Student: The target is an ABM domain-containing protein: MTAADQDAEPVVLYAEFTARADSVAVVEGLITDYAQTVRAEPGNVTFDVYRREESPAEFVVFEIYRDRAAFEAHLGAEPGRAFNEVLVQHIEGAGSDLHFLTPVTR

The starting nanobody, numbered sequentially along its chain, is: EVQLVESGGGLVQPGGSLTLSCAASGFTSAIYELAWYRQAPGKKRELVAGIDNDGDTEYMDSVKGRFTISRDNAKNSVYLQMNSLRAEDTAVYYCAAIFPHLGLSTYWGQGTLVTVSS

Predicted complex (target, then binder):
């Protein structure tokens, strides 16, 4: 498999972050609106947002982008920059933890 | 595929020096910042030093003047020169790639152990 072949593979990942205790509802609203923007990107396949049942301030976001170029375009998009600036005011730490995944099933 | 490969850890005497290296592959054009974190047993992982795309650096207070972070953009690599090492510097050191995604998202390397002991 060449580097060009790997560039054509879907990018699958999940991200985790924790809302500050007084900001869970605010973060839900912010990411609900942002998810609509991400899902409208030509290269986004999936952008699904969850909270852990046992720790409701902990968010998990599952994402799939069509290919590497789509993911890099997502990272460079202006709506994401604006969202990031607001999000960090309401979460623990400076941002999310990022985990890339290899699909096991189709 | 995304990979961060650390090297350079080991056992060193107090007052000694080590150079940690981290080679990044995959999504390297999207990386906002490369950084070194460390985690001692029973402690939270903490930022040691970071360097962004413009070459601007940051350091935790306890390592200023002893550690130097540097970056080779041609090799997509980051280095941590650690001088005047102390027992409290003993930790697993992690290379981290920071992406502008849901805040400043962190992708972690596997870590390299540094032990400072007599």
């Amino acid at each position: 498999m060449t580097a060009a072949d790997q560039d054509a593979e879907p990018v699958v990942l999940y991200a985790e972050f924790t809302a500050r205790a007084d900001s869970v509802a605010v973060v839900e609203g912010l990411i609900t609106d942002y998810a609509q923007t991400v899902r409208a990107e030509p290269g986004n396949v999936t952008f699904d947002v969850y909270r852990r049942e046992e720790s409701p301030a902990e968010f998990v976001v599952f994402e799939i982008y069509r290919d590497r170029a789509a993911f890099e375009a997502h990272l460079g998009a202006e709506p994401g920059r604006a969202f990031n600036e607001v999000l960090v005011q309401h979460i623990e730490g400076a941002g999310s933890d990022l985990h890339f995944l290899t699909p096991v099933t189709r | 595929e995304v990979q961060l490969v650390e090297s350079g850890g080991g056992l060193v005497q107090p007052g000694g020096s080590l150079t940690l290296s981290c080679a990044a592959s995959g999504f390297t054009s999207a990386i906002y910042e490369l950084a070194w974190y460390r985690q001692a047993p029973g402690k939270k992982r903490e930022l040691v030093a970071g360097i962004d795309n413009d070459g601007d650096t940051e350091y935790m207070d306890s390592v200023k003047g002893r550690f130097t972070i540097s970056r080779d953009n041609a090799k997509n690599s980051v280095y941590l020169q650690m001088n005047s090492l102390r027992a409290e510097d003993t930790a697993v050191y992690y290379c981290a790639a920071i992406f502008p995604h849901l805040g400043l998202s962190t992708y972690w390397g596997q870590g390299t152990l540094v032990t400072v002991s007599s």

Tutor: All structures and binding effects here are predicted, and none is measured.

Student: What does H101M+T106D do in the binder's CDR3?

Tutor: The calculation strongly disfavors it, so the starting design stays. Binder H101 hydrogen-bonds to target E63 and H74, which methionine cannot mimic, while T106 pairs its backbone with target S96 and L98. The mutant has no reliable placement, and neither mutation can be blamed alone.

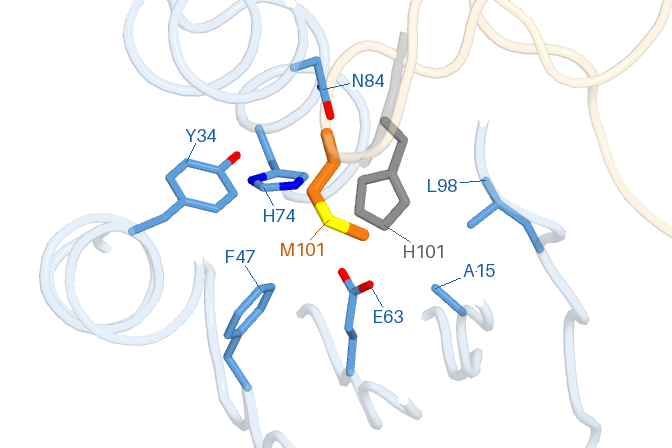
H101M with target residues including E63 and H74, showing the old side chain in gray, the new in orange and the target's in blue. Only one of the repeated predictions is pictured each time, with dashes for its possible hydrogen bonds; the text follows the consensus of the predictions, so the two can differ.

Student: And F99L+T106R, in the same loop?

Tutor: This candidate is favored and becomes the running best. R106 keeps the backbone pairing and adds a salt bridge to the acidic target D97, which also gains a hydrogen bond from binder W108. L99 rests against target L98 as phenylalanine did.

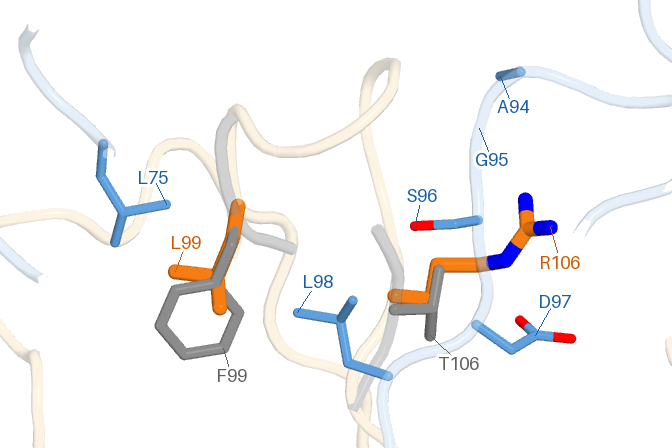
F99L+T106R with target L75, S96, D97 and L98.

Student: How does L34M+R106T compare?

Tutor: It is disfavored, and both mutations are dropped. Threonine loses the salt bridge and the backbone bond to target L98, and binder W108 releases target D97. Those losses are the likelier cause, since CDR1 position 34 has no consistent target contact either way.

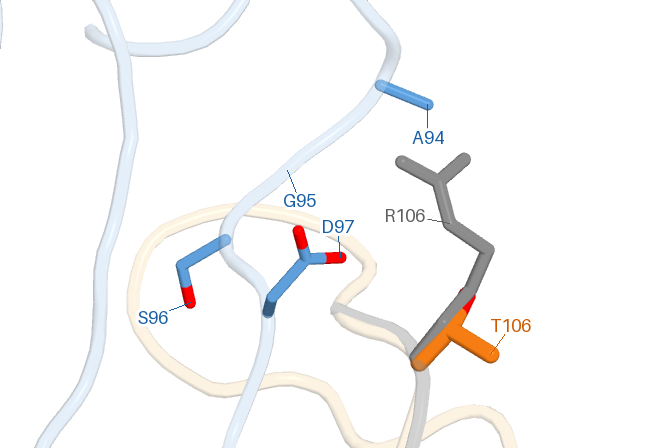
R106T with target A94, G95, S96 and D97.

Student: What about G26Y+S29K in CDR1?

Tutor: The calculation favors the pair, and both carry forward. Glycine only grazed target R68, whereas tyrosine lies against it and hydrogen-bonds to target E72. Binder T28 and the K29 backbone also bond to E72, and binder L99 reaches target L75. These gains apparently outweigh binder F27 losing target V11, R68 and F71.

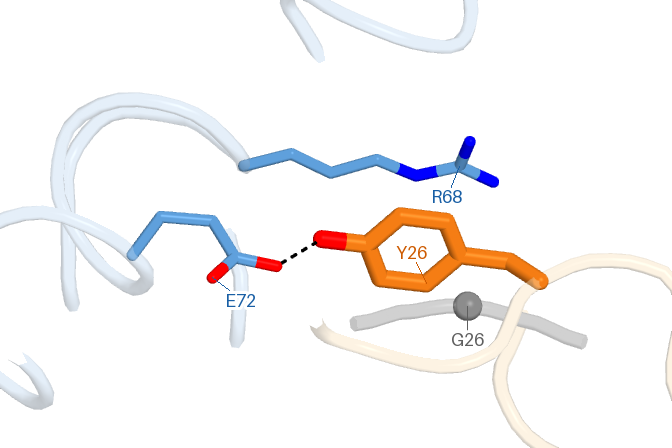
G26Y with target R68 and E72.

Student: How does L102Y+L104Q fare in CDR3?

Tutor: It is heavily disfavored against the running best. Binder L102 nestles among target Y34, V61 and F83. Tyrosine touches more of the pocket and hydrogen-bonds to target E63, but binder H101 stops packing against E63, which suggests crowding. Q104 keeps leucine's contacts with target A94, though it may share the blame.

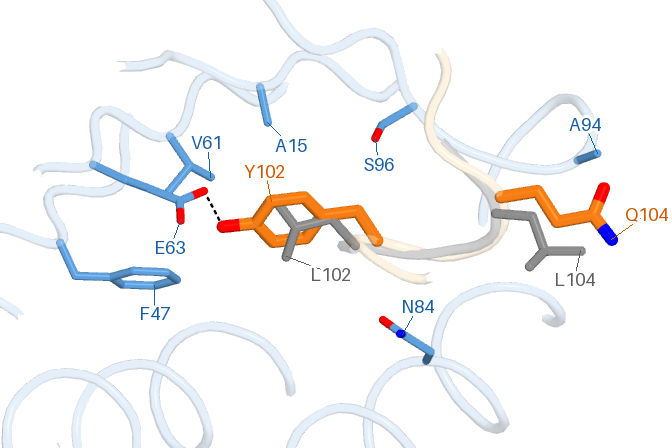
L102Y+L104Q with target F47, V61, E63 and A94.

Student: What happens with G103P+R106T?

Tutor: The calculation disfavors it by a wide margin. Proline contacts target L87, V88 and I91, but it has no backbone NH, and glycine's hydrogen bond to target N84 disappears. Threonine also gives up the salt bridge to target D97, so both may hurt.

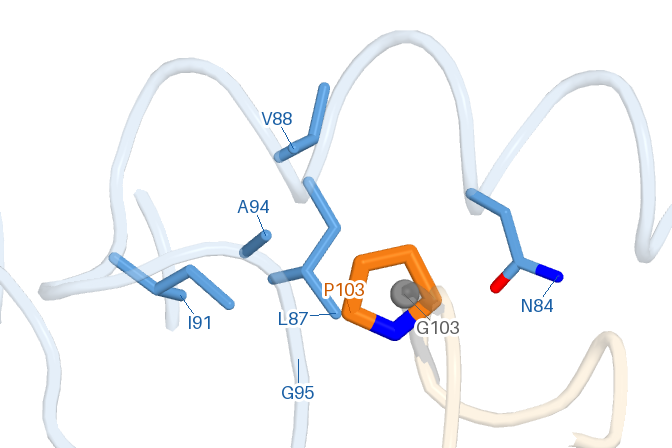
G103P with target N84, L87, V88 and I91.

Student: And G103T+R106Y?

Tutor: That is strongly disfavored too. T103 keeps the bond to target N84 and adds hydrophobic contacts, yet binder L102 loses its backbone pairing with target S96, perhaps because the loop must adjust. Y106 trades the salt bridge for contact with target A94.

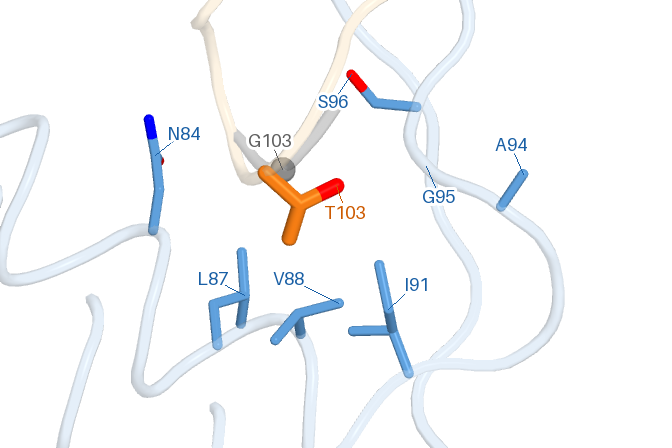
G103T with target N84, V88, I91 and S96.

Student: What does L102F do alone?

Tutor: It is disfavored, so leucine stays. The ring reaches target A15, F17 and F47, but contact with target Y34 goes, and binder H101 again stops packing against target E63. I infer that an aromatic ring fills this pocket at its neighbor's expense.

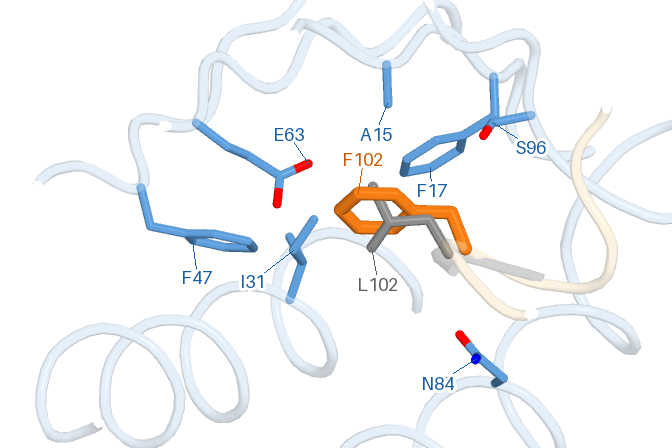
L102F with target A15, F17, F47 and E63.

Student: And G103N alone?

Tutor: The calculation sharply disfavors it. Asparagine retains the bond to target N84 and adds one to the backbone of target A94. However, binder L102 and L104 lose their backbone pairing with target S96 and A94, respectively. Glycine probably permits a loop shape that larger residues disturb.

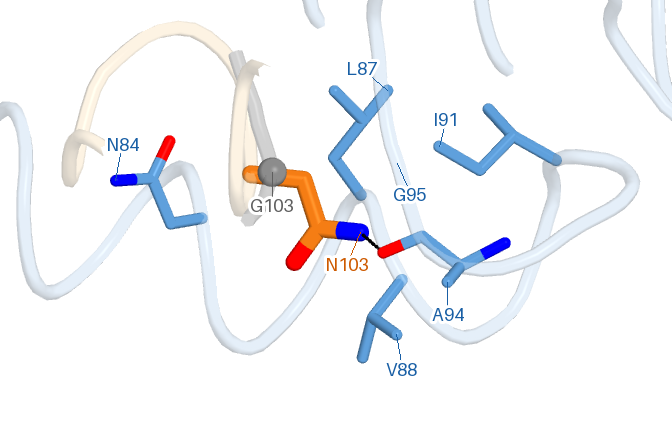
G103N with target N84, V88, I91 and A94.

Student: Where does K29N+R106Y land?

Tutor: It is disfavored relative to the running best. N29 loses the backbone bond to target E72, and Y106 keeps its backbone pairing but offers target D97 no positive charge. Binder L99 also comes away from target L75 and L98.

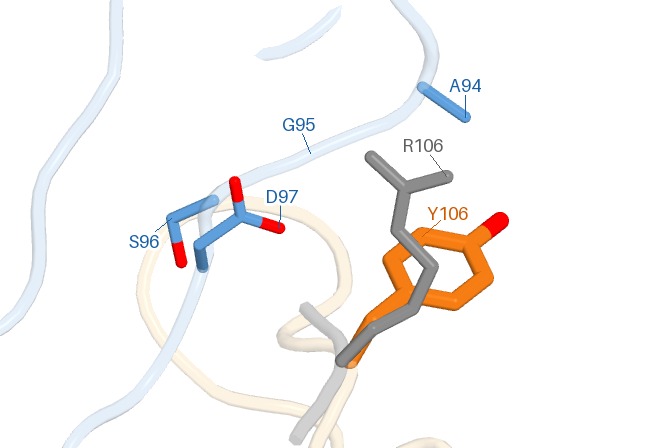
R106Y with target A94, G95, S96 and D97.

Student: What about Y26N+L104I?

Tutor: This pair is strongly disfavored. N26 makes a backbone bond to target R68, but binder positions 26, 28 and 29 all lose their hydrogen bonds to target E72. I104 holds target A94 as leucine did, so the contacts point toward CDR1, although binder S105 also loses a bond to target S96.

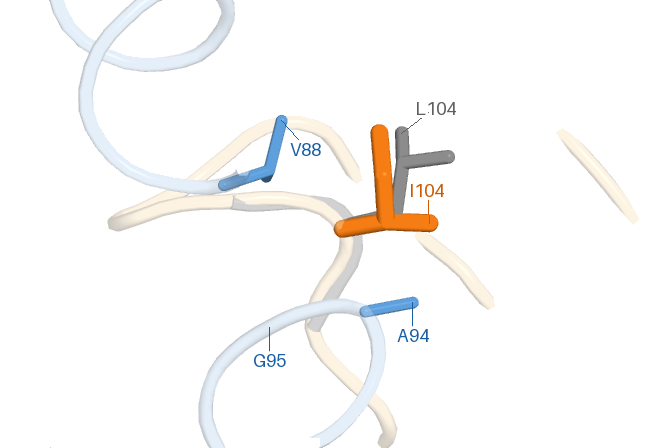
L104I with target V88, A94 and G95.

Student: How does G103Y+S105H do?

Tutor: The calculation heavily disfavors it and finds no dependable bound arrangement. In the running best, binder G103 bonds to target N84, while S105 bonds to target S96 and touches L98. Larger residues may not fit, but there are no trustworthy new contacts to confirm that.

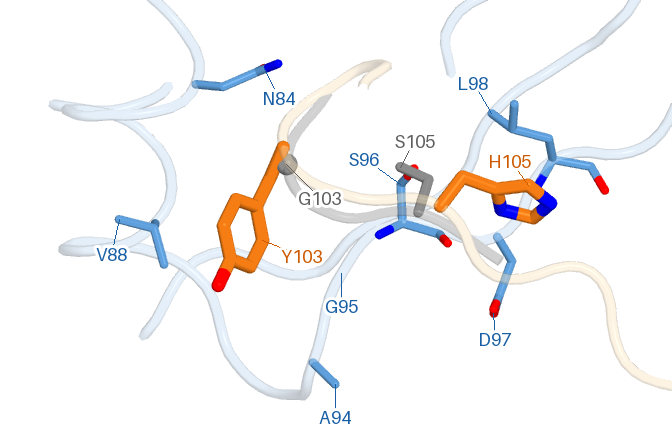
G103Y+S105H with target N84, V88, S96 and L98.

Student: And T28I in CDR1?

Tutor: It is favored and joins the running best. Threonine hydrogen-bonded to target E72 and touched L75, while isoleucine settles against target F100. A nonpolar side chain on that aromatic ring seems to be worth more than the lost contacts.

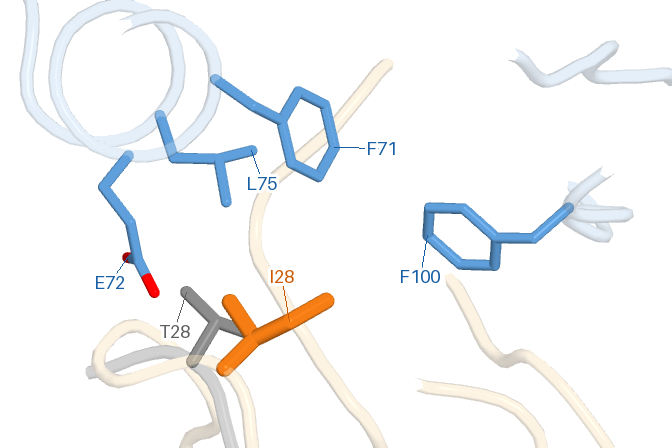
T28I with target F71, E72, L75 and F100.

Student: What comes of Y26G+R106T?

Tutor: Restoring these starting residues is strongly disfavored. Glycine makes a backbone bond to target R68 but loses tyrosine's packing there and its bond to target E72. Threonine loses backbone pairing with target L98, and binder I28 leaves target F100. The salt bridge to target D97 is already absent from this running best, so it cannot explain the drop.

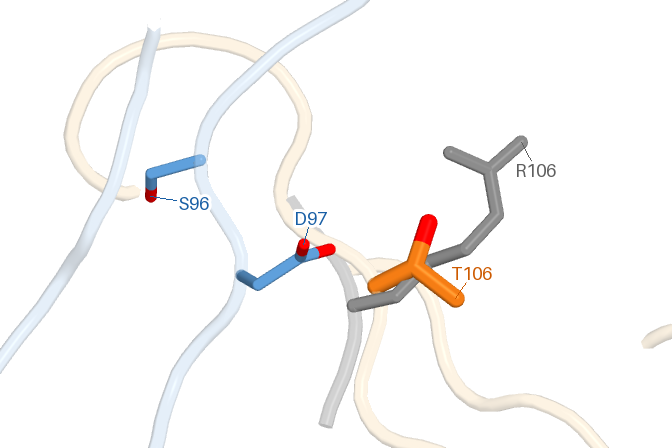
R106T with target S96 and D97.

Student: How about L102I+G103A?

Tutor: The calculation disfavors it. I102 keeps target V61 and gains F17 but loses Y34 and F83. A103 touches target V88, while binder L104 loses its backbone pairing with target A94. Even conservative changes seem to unsettle this turn, though their effects cannot be separated.

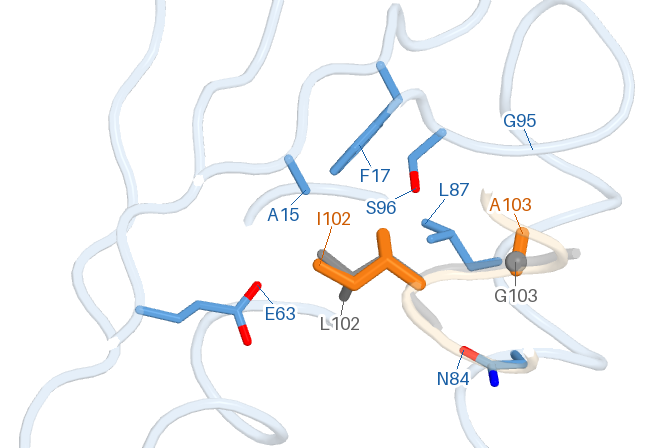
L102I+G103A with target F17, E63, N84 and S96.

Student: And L102G+L104E?

Tutor: It is disfavored by a large margin, and the binder shifts position. Glycine vacates the hydrophobic pocket and merely brushes target R81 and N84. E104 touches target A94 without backbone pairing, and binder H101 exchanges its bonds to target E63 and S96 for one to N84. Losing the leucine anchor plausibly lets the loop slide.

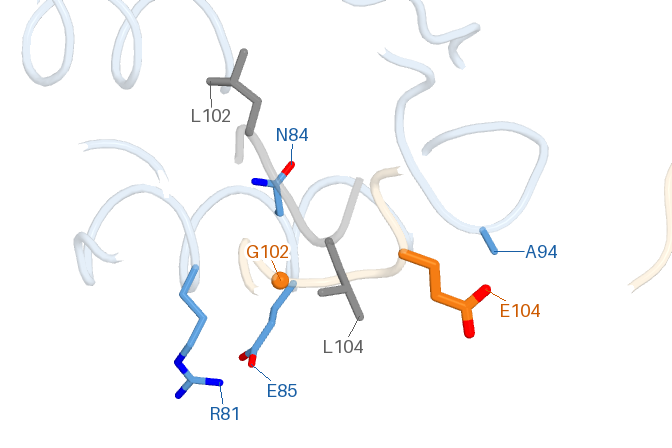
L102G+L104E, with the old binder laid onto the new pose, beside target R81, N84, E85 and A94.

Student: Which design is best overall?

Tutor: The one carrying G26Y+T28I+S29K+F99L+T106R, which the calculation strongly favors over the start, with a confidently predicted interface: EVQLVESGGGLVQPGGSLTLSCAASYFIKAIYELAWYRQAPGKKRELVAGIDNDGDTEYMDSVKGRFTISRDNAKNSVYLQMNSLRAEDTAVYYCAAILPHLGLSRYWGQGTLVTVSS

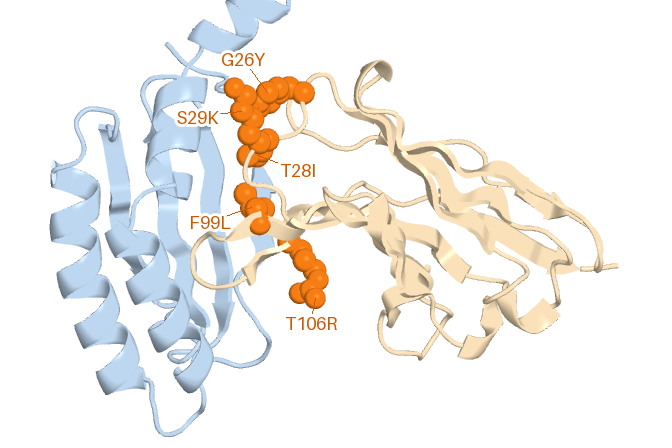
The whole final complex, with the target pale blue, the binder pale orange and side chains that differ from the start as orange spheres.

Student: What does this target want from a binder?

Tutor: The predictions favor a CDR3 that pairs its backbone with target A94, S96 and L98. Within that loop, they favor histidine at 101 to bond with target E63 and H74, leucine at 102 for the pocket of target Y34, V61 and F83, and glycine at 103 beside target N84. A small polar S105 suits target S96, and arginine is preferred at 106, near target D97, although its salt bridge does not always appear.

In CDR1, they favor tyrosine at 26 against target R68 and E72, and a hydrophobic isoleucine at 28 against target F100. Binder K29 and L99 belong to favored pairs, but their own contributions are unresolved.

The predictions argue against aromatic rings or glycine at binder 102, added side chains at 103, and extra contacts that come at the cost of the loop's backbone pairing.